# Side-chain substitutions in a minibinder against a DUF3800 domain-containing protein

The starting design was a 63-residue minibinder that laid its first two helices across a helical surface of the target, an archaeal DUF3800 domain-containing protein. All structures and changes in binding described here were predicted, and none was measured.

Target sequence: MKIDFDYYIFIDYSENLLGYFIIEKEKINDISQKISRFSHFRELKNKSAYLHSINKIIENNNLKGYFLKLKIRSLRETPEIYADLLEFIKNKNTYLIFISIDDKQYSNFERLIKNVDTINNKIIKESQLKKDSLEYRLSLVIDTLLNIERLRYNKGKKVRQSY

Starting binder sequence: GFKRTLDNLIDLLKEMITPRLAAEVILFAYNRFKGRGLTEDQLAYMRKKIRELEEEAEALEAQ

Folding the sequences together gives this model.
Amino acid sequence: MKIDFDYYIFIDYSENLLGYFIIEKEKINDISQKISRFSHFRELKNKSAYLHSINKIIENNNLKGYFLKLKIRSLRETPEIYADLLEFIKNKNTYLIFISIDDKQYSNFERLIKNVDTINNKIIKESQLKKDSLEYRLSLVIDTLLNIERLRYNKGKKVRQSY
Amino acid sequence: GFKRTLDNLIDLLKEMITPRLAAEVILFAYNRFKGRGLTEDQLAYMRKKIRELEEEAEALEAQ
Repeated sequence: MKIDFDYYIFIDYSENLLGYFIIEKEKINDISQKISRFSHFRELKNKSAYLHSINKIIENNNLKGYFLKLKIRSLRETPEIYADLLEFIKNKNTYLIFISIDDKQYSNFERLIKNVDTINNKIIKESQLKKDSLEYRLSLVIDTLLNIERLRYNKGKKVRQSY
Repeated sequence: GFKRTLDNLIDLLKEMITPRLAAEVILFAYNRFKGRGLTEDQLAYMRKKIRELEEEAEALEAQ
């Protein structure tokens, strides 16, 4: 059953980083042709070549310009991200959340969102997505953005800066 | 109500993060909603809860 939403929110946890972006429904089809080359980072044999290529795609297509909001933070800075999400949801926008997180944290996250939003369960786990779907491809975008920031963090660069 | 919703939110946050970090989430929310749709009674209740979380955090950190 397809549900009509104005906003898609993608959230990913990766080791010591937490990130999200928000994309308006109208922008999803526009970005679709530009994200076909995104792959699940951990499954790649040549991660360096992938990141080189994908950084060019991100820059040349101004991919970050498609997002209403984009933040990547360390886990110690998660309060800012939780506050962002709760504020967005409290304004009662029609939204769908796609999240990549372990099962225990998913249950807690689901309860957290339901506590502030009385409208329907609108949270989808990455594992529930068909791998040929546009939504799955978008989940790979946040996965890759987190890995780019992780590598910058490992080089001693500040992670808090918006990309 | 607001008070029950906030209490439930805090309880759920404490299952996910430390009381110190939970206080920070509520403080971020407080600062974003201050003067923008919350009553003074609601804001005072948020301040009370932040203080309680900070006291809990101090007690745990002293162990």

On binder helix 1, L9, L12 and L13 gathered around target L112, while M16 lay against target Y82, N108 and F109. Binder T5 made a backbone hydrogen bond to target N115, and binder E15 formed a salt bridge with target R111.

On binder helix 2, L21, E24, V25 and F28 surrounded target P79. Farther along, binder R32 paired with the target's acidic D84 and E87, and binder F33 rested against target E87 and K90.

Each mutant carried one substitution in the binder and was compared with the parent sequence, meaning the best design up to that point.

## The polar edges and the middle of the interface

E15Q was modeled on helix 1, and it appeared to leave binding about the same. The glutamate's salt bridge with target R111 gave way to a contact between the glutamine and target N108. Elsewhere, binder I17 replaced M16 against target Y82, and binder R32 gained a hydrogen bond to the backbone of target A83. A negative charge at position 15 therefore seemed dispensable, but removing it offered no advantage, and the parent sequence stayed as it was.

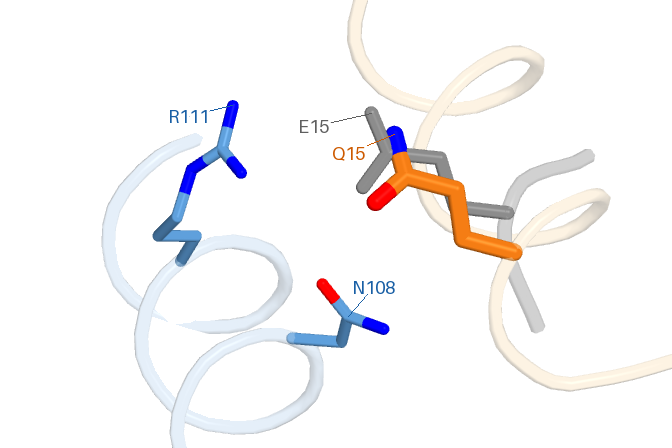
E15Q beside target N108 and R111, with the old side chain in gray, the new one in orange and the target's residues in blue. These views use one predicted model apiece and draw its polar contacts as dashes; the description keeps to bonds found in a majority of the models.

Judged against the parent sequence, the R32I mutant's predicted hold on the target was looser. On helix 2, the arginine had lain across target A83 and formed salt bridges with D84 and E87, although it also sat near the target's positive K71. The mutant could not be placed reliably. Isoleucine is short and uncharged, so losing the acidic partners probably cost more than any relief from repulsion was worth.

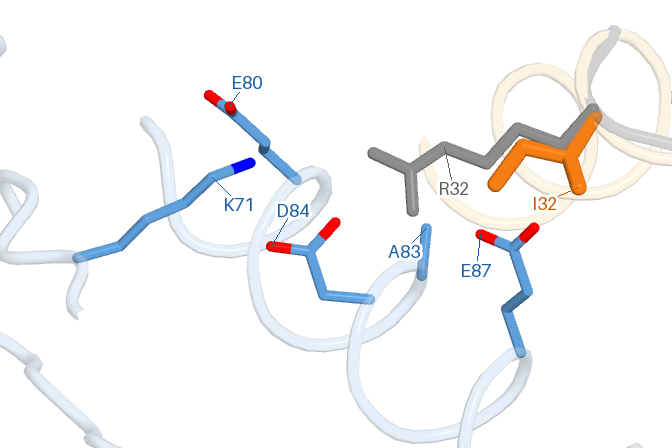
R32I overlaid on the parent's pose, with target K71, E80, A83, D84 and E87.

For V25L, the computed verdict on binding was unfavorable. The valine had sat in the middle of helix 2, against target P79 and Y82, and no dependable arrangement emerged with leucine. Both side chains are hydrophobic, which points to shape as the likely problem: leucine reaches farther and may have crowded a space that valine already filled.

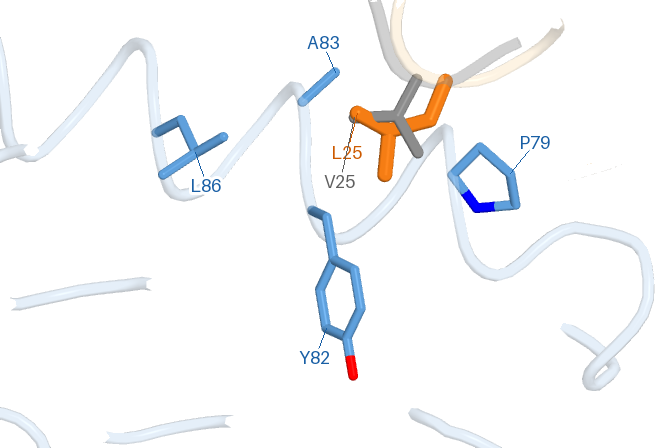
V25L among target P79, Y82, A83 and L86.

With E15S, binding dropped, according to the model. The glutamate that had reached target R111 was gone, and the serine mutant's position on the target was uncertain. Since glutamine had been tolerated, length may have mattered more than charge here. Serine is polar too, but was probably too short to reach either R111 or N108 on the target.

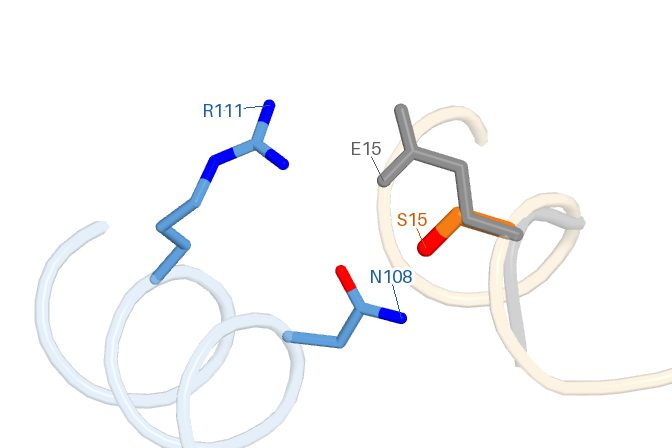
E15S superimposed on the parent's pose, next to target N108 and R111.

The predicted consequence of L12E was that binding worsened. This helix 1 leucine had touched target R111, L112 and N115, whereas the glutamate mutant gave no trustworthy complex. An acid might look like a good partner for target R111, but it would also put a charge against the hydrophobic L112. The cost of stripping water from that charge, along with lost nonpolar contact, is a plausible explanation.

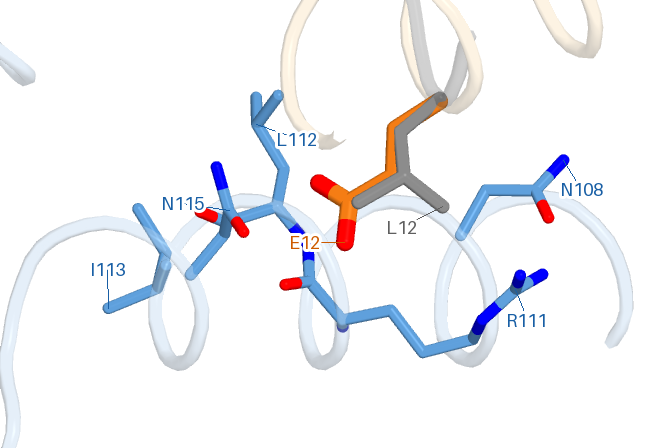
L12E laid over the parent's pose, with target N108, R111, L112 and N115.

The N8R mutant probably bound less strongly, going by the prediction. The asparagine on helix 1 had only grazed target N115, and the arginine mutant had no well-defined placement. So faint an original contact does not explain the loss, though the result cautions against assuming that a lightly engaged position will accept any side chain.

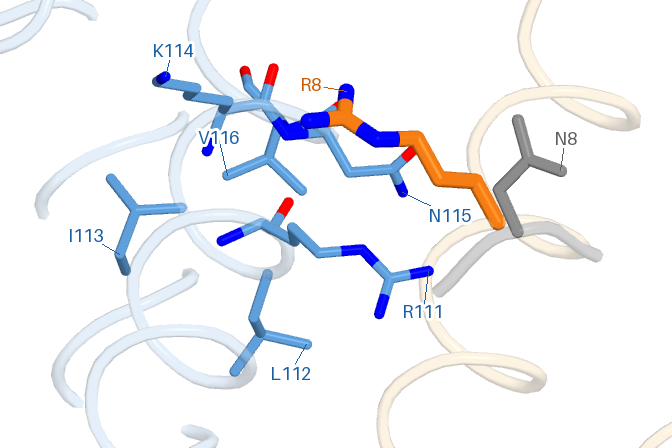
N8R overlaid on the parent's pose, alongside the target stretch from R111 to V116.

When E24W was modeled, it appeared to impair binding. The glutamate on helix 2 had leaned against target P79, and where the tryptophan would settle remained unresolved. Aromatic rings often stack well on proline, but this one may have been too bulky for the site. Removing an acid in the neighborhood of target R76 could also have contributed, although the parent showed no salt bridge there.

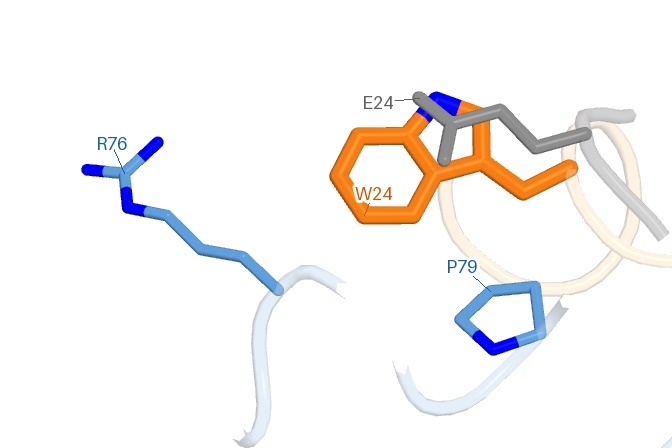
E24W near target R76 and P79.

Compared with the parent sequence, V25I had a looser computed grip on the target. Valine's contacts with target P79 and Y82 had no reliable counterpart in the mutant, whose docking was uncertain. Isoleucine keeps valine's branching and adds just one carbon, so this result, together with V25L, suggested very little spare room. The starting design remained the parent sequence.

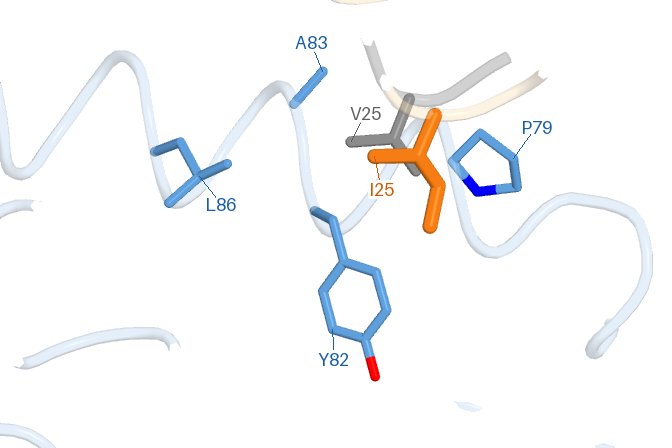
V25I with target P79, Y82, A83 and L86 around it.

## The hydrophobic faces of helices 1 and 2

For F28M, the predicted verdict on binding was strongly favorable. Methionine on helix 2 met the same target residues as phenylalanine had: P79, E80 and A83. The differences lay elsewhere, as binder L21 reached target L75, binder I17 reached target Y82, and binder R32 hydrogen-bonded to the backbone of target A83. Meanwhile, binder E15 lost its salt bridge with target R111, and binder M16 lost touch with target Y82.

One reading is that a slim, flexible, nonpolar chain covered the same patch as the rigid ring while letting the helix settle more comfortably. F28M was carried forward into the parent sequence.

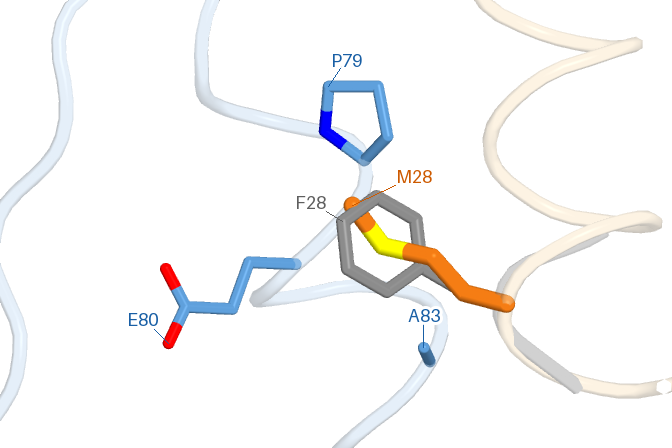
F28M against target P79, E80 and A83.

With L12F, modeled binding fell sharply. In the new parent, the leucine lay against target R111 and L112, while the phenylalanine mutant found no convincing fit. Keeping the position hydrophobic was evidently not enough. Taken with L12E, this suggested that the site suited both the nonpolar character of leucine and its moderate size.

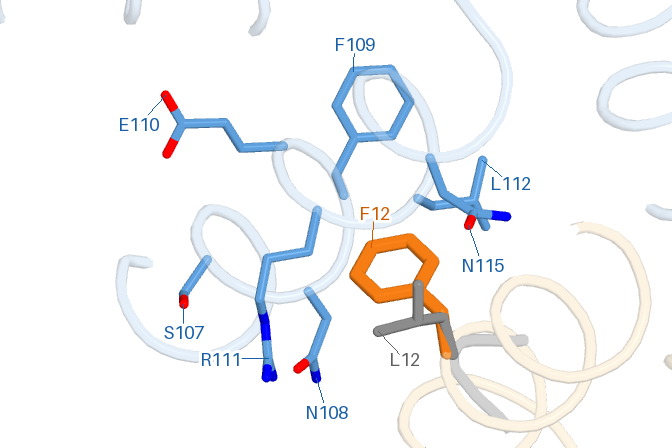
L12F superimposed on the parent's pose, with target residues including N108, R111, L112 and N115.

V25M had the computed effect of making binding much worse. The valine had still been nestled against target P79 and Y82, and the methionine mutant could not be positioned with any certainty. Flexibility apparently did not make up for extra length. Leucine, isoleucine and methionine are all larger than valine, and their results were consistent with a tight space at the center of the interface.

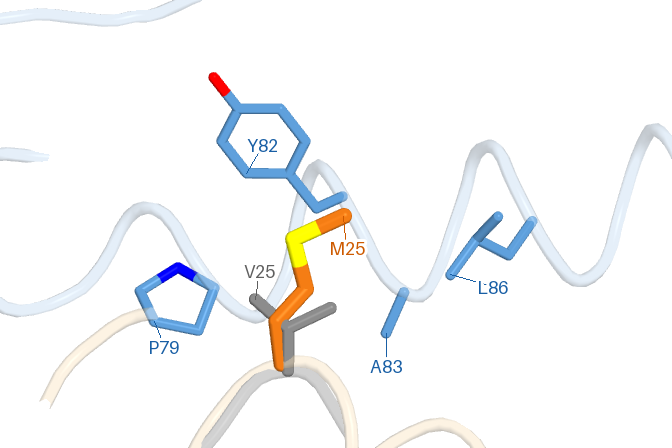
V25M laid over the parent's pose, among target P79, Y82, A83 and L86.

The M28V mutant was expected to bind far less strongly. Where methionine had spanned target P79, E80 and A83, valine touched only A83. Binder R32 also lost its hydrogen bond to the backbone of that alanine, although binder M16 regained target Y82. Valine was probably too short to cover the patch, so the benefit of F28M was unlikely to be a matter of shrinking the side chain alone. The parent sequence kept M28.

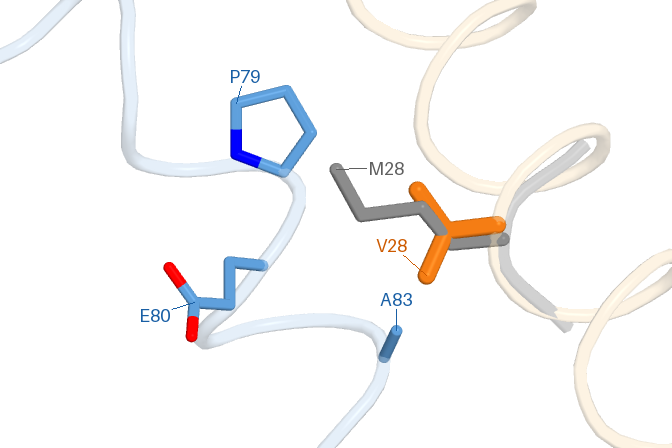
M28V beside target P79, E80 and A83.

## Helix 1 and the surface around target L112

L9I was modeled next, and it appeared to enhance binding. Leucine had contacted target L86 and L112; isoleucine kept L112 and exchanged L86 for V116. Along the same helix, binder L12 gained a contact with target N108, binder E15 formed a hydrogen bond to that asparagine, and binder M16 returned to target Y82. The backbone hydrogen bond between binder T5 and target N115 was lost.

The two side chains are isomers, so the gain presumably came from shape, with the branch nearer the backbone seating helix 1 a little differently. L9I joined F28M in the parent sequence.

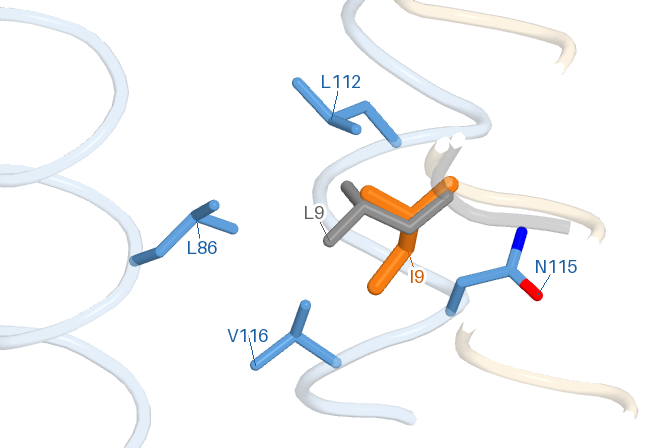
L9I with target L86, L112, N115 and V116.

Against this updated parent, the M16N mutant's predicted hold was far looser. Near the end of helix 1, methionine had lain among target Y82, N108 and F109, reaching both of the target helices there. No credible bound arrangement was obtained with asparagine. A short, polar amide is likely a poor replacement for a long, sulfur-containing chain that can mold itself to aromatic rings.

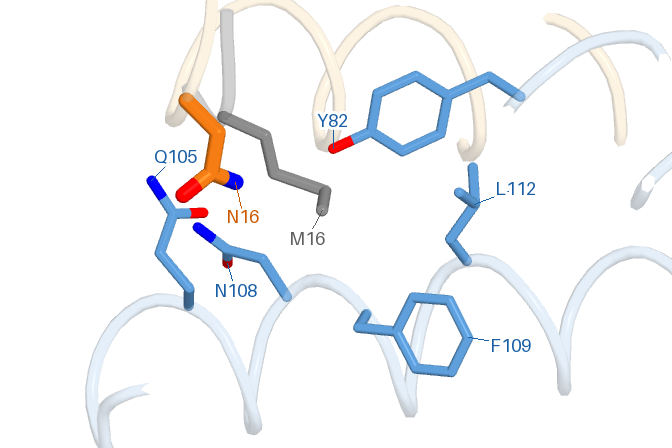
M16N overlaid on the parent's pose, with target Y82, Q105, N108, F109 and L112.

For M16V, the modeled verdict was strongly unfavorable. Methionine's fit against target Y82, N108 and F109 again gave way to a complex too uncertain to interpret. Because valine is nonpolar, polarity alone could not account for both losses at this position. Asparagine and valine are each shorter than methionine, which made reach the likelier common cause, and M16 was retained.

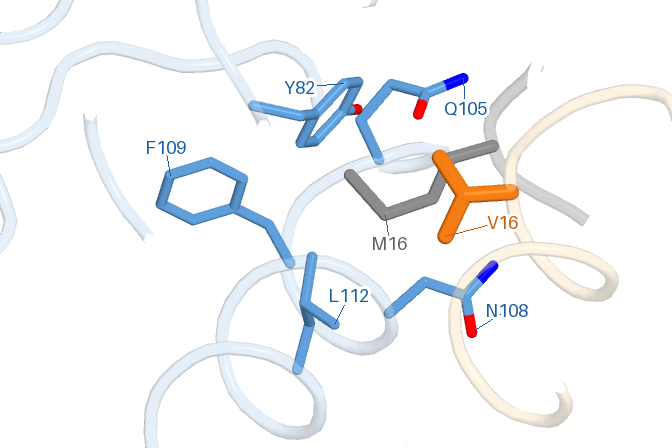
M16V among target Y82, Q105, N108, F109 and L112.

## Helix 2 and the surface around target A83

With M28Y, binding dropped steeply in the model. Tyrosine touched target P79, E80 and A83 just as methionine had, so the local contacts did not explain the result. On helix 1, however, binder I9 lost target V116, and binder E15 lost its hydrogen bond to target N108. Phenylalanine had also fared much worse than methionine here, suggesting that a rigid ring could cover the patch yet hinder the seating of the binder as a whole.

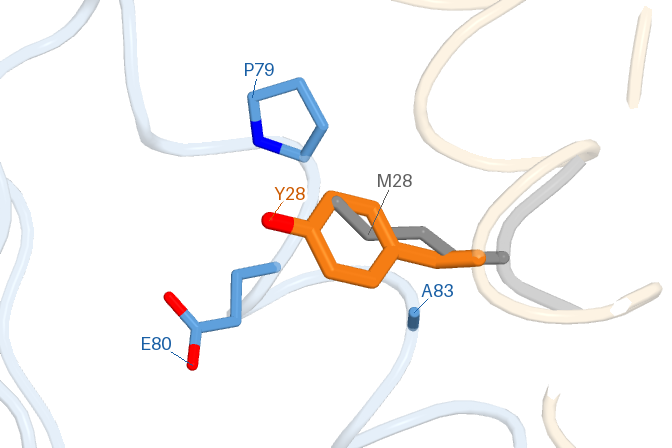
M28Y next to target P79, E80 and A83.

The consequence of M28Q was a large decline in predicted binding. Glutamine kept the contact with target E80 but gave up P79 and A83, and binder M16 came away from target F109. Glutamine resembles methionine in length and flexibility, which makes the comparison useful: its polar tip probably suited the nonpolar proline and alanine poorly. Methionine stayed in the parent sequence.

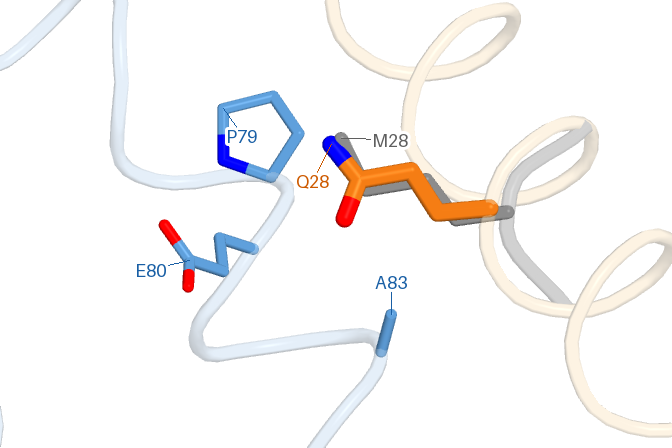
M28Q shown with target P79, E80 and A83.

The A29L mutant was predicted to bind much more strongly. Alanine had made no consistent contact with the target, whereas leucine reached target A83 and L86. The hydrogen bond from binder E15 to target N108 disappeared, apparently at a tolerable cost. Leucine likely filled a hydrophobic gap beside helix 2, covering the target leucine that binder position 9 had stopped touching after L9I. The substitution was kept.

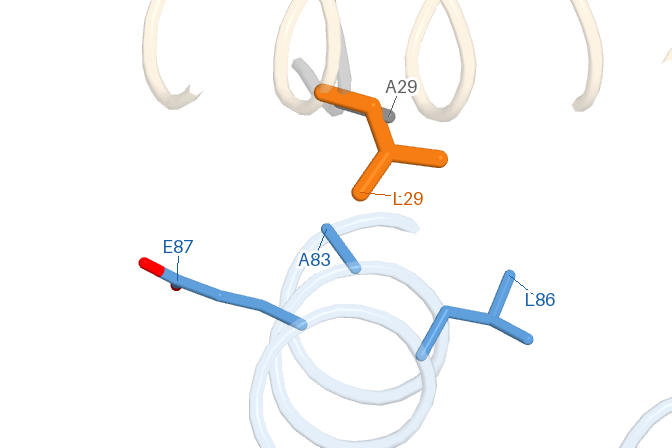
A29L beside target A83, L86 and E87.

## The whole interface

The best design overall combined L9I, F28M and A29L, and its predicted binding was far better than that of the starting design.

Final binder sequence: GFKRTLDNIIDLLKEMITPRLAAEVILMLYNRFKGRGLTEDQLAYMRKKIRELEEEAEALEAQ

Its complex was modeled with confidence. Binder I9, L12, L13 and M16 all met target L112, while binder V25, M28, L29 and R32 converged on target A83. Around the edges, binder N8 hydrogen-bonded to target N115, binder E15 paired with target R111, and the binder's loop residue R36 joined R32 at target E87.

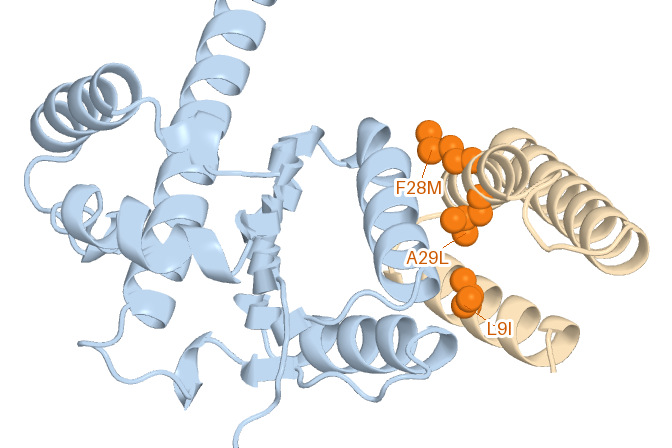
The whole final complex, with the target in pale blue, the binder in pale orange and the side chains from L9I, F28M and A29L as orange spheres.

For this target, the predictions favored a closely fitted hydrophobic core bordered by polar contacts. On binder helix 1, that meant isoleucine over leucine at position 9, leucine at 12, and a long methionine at 16 against target Y82 and F109. On helix 2, it meant a small valine at 25, a flexible, nonpolar methionine at 28 across target P79 and A83, and a leucine at 29 to reach target L86. At the edges, they favored arginine at 32 facing target D84 and E87, and a long polar side chain at 15, where glutamate and glutamine performed about equally.

The predictions disfavored enlarging binder V25, putting an acid or a ring at 12, shortening 15 or 16, and using an aromatic, short or polar residue at 28. They also argued against arginine at 8, tryptophan at 24 and isoleucine at 32. Added hydrophobic bulk was favored only at position 29, where the original side chain had fallen short of the target.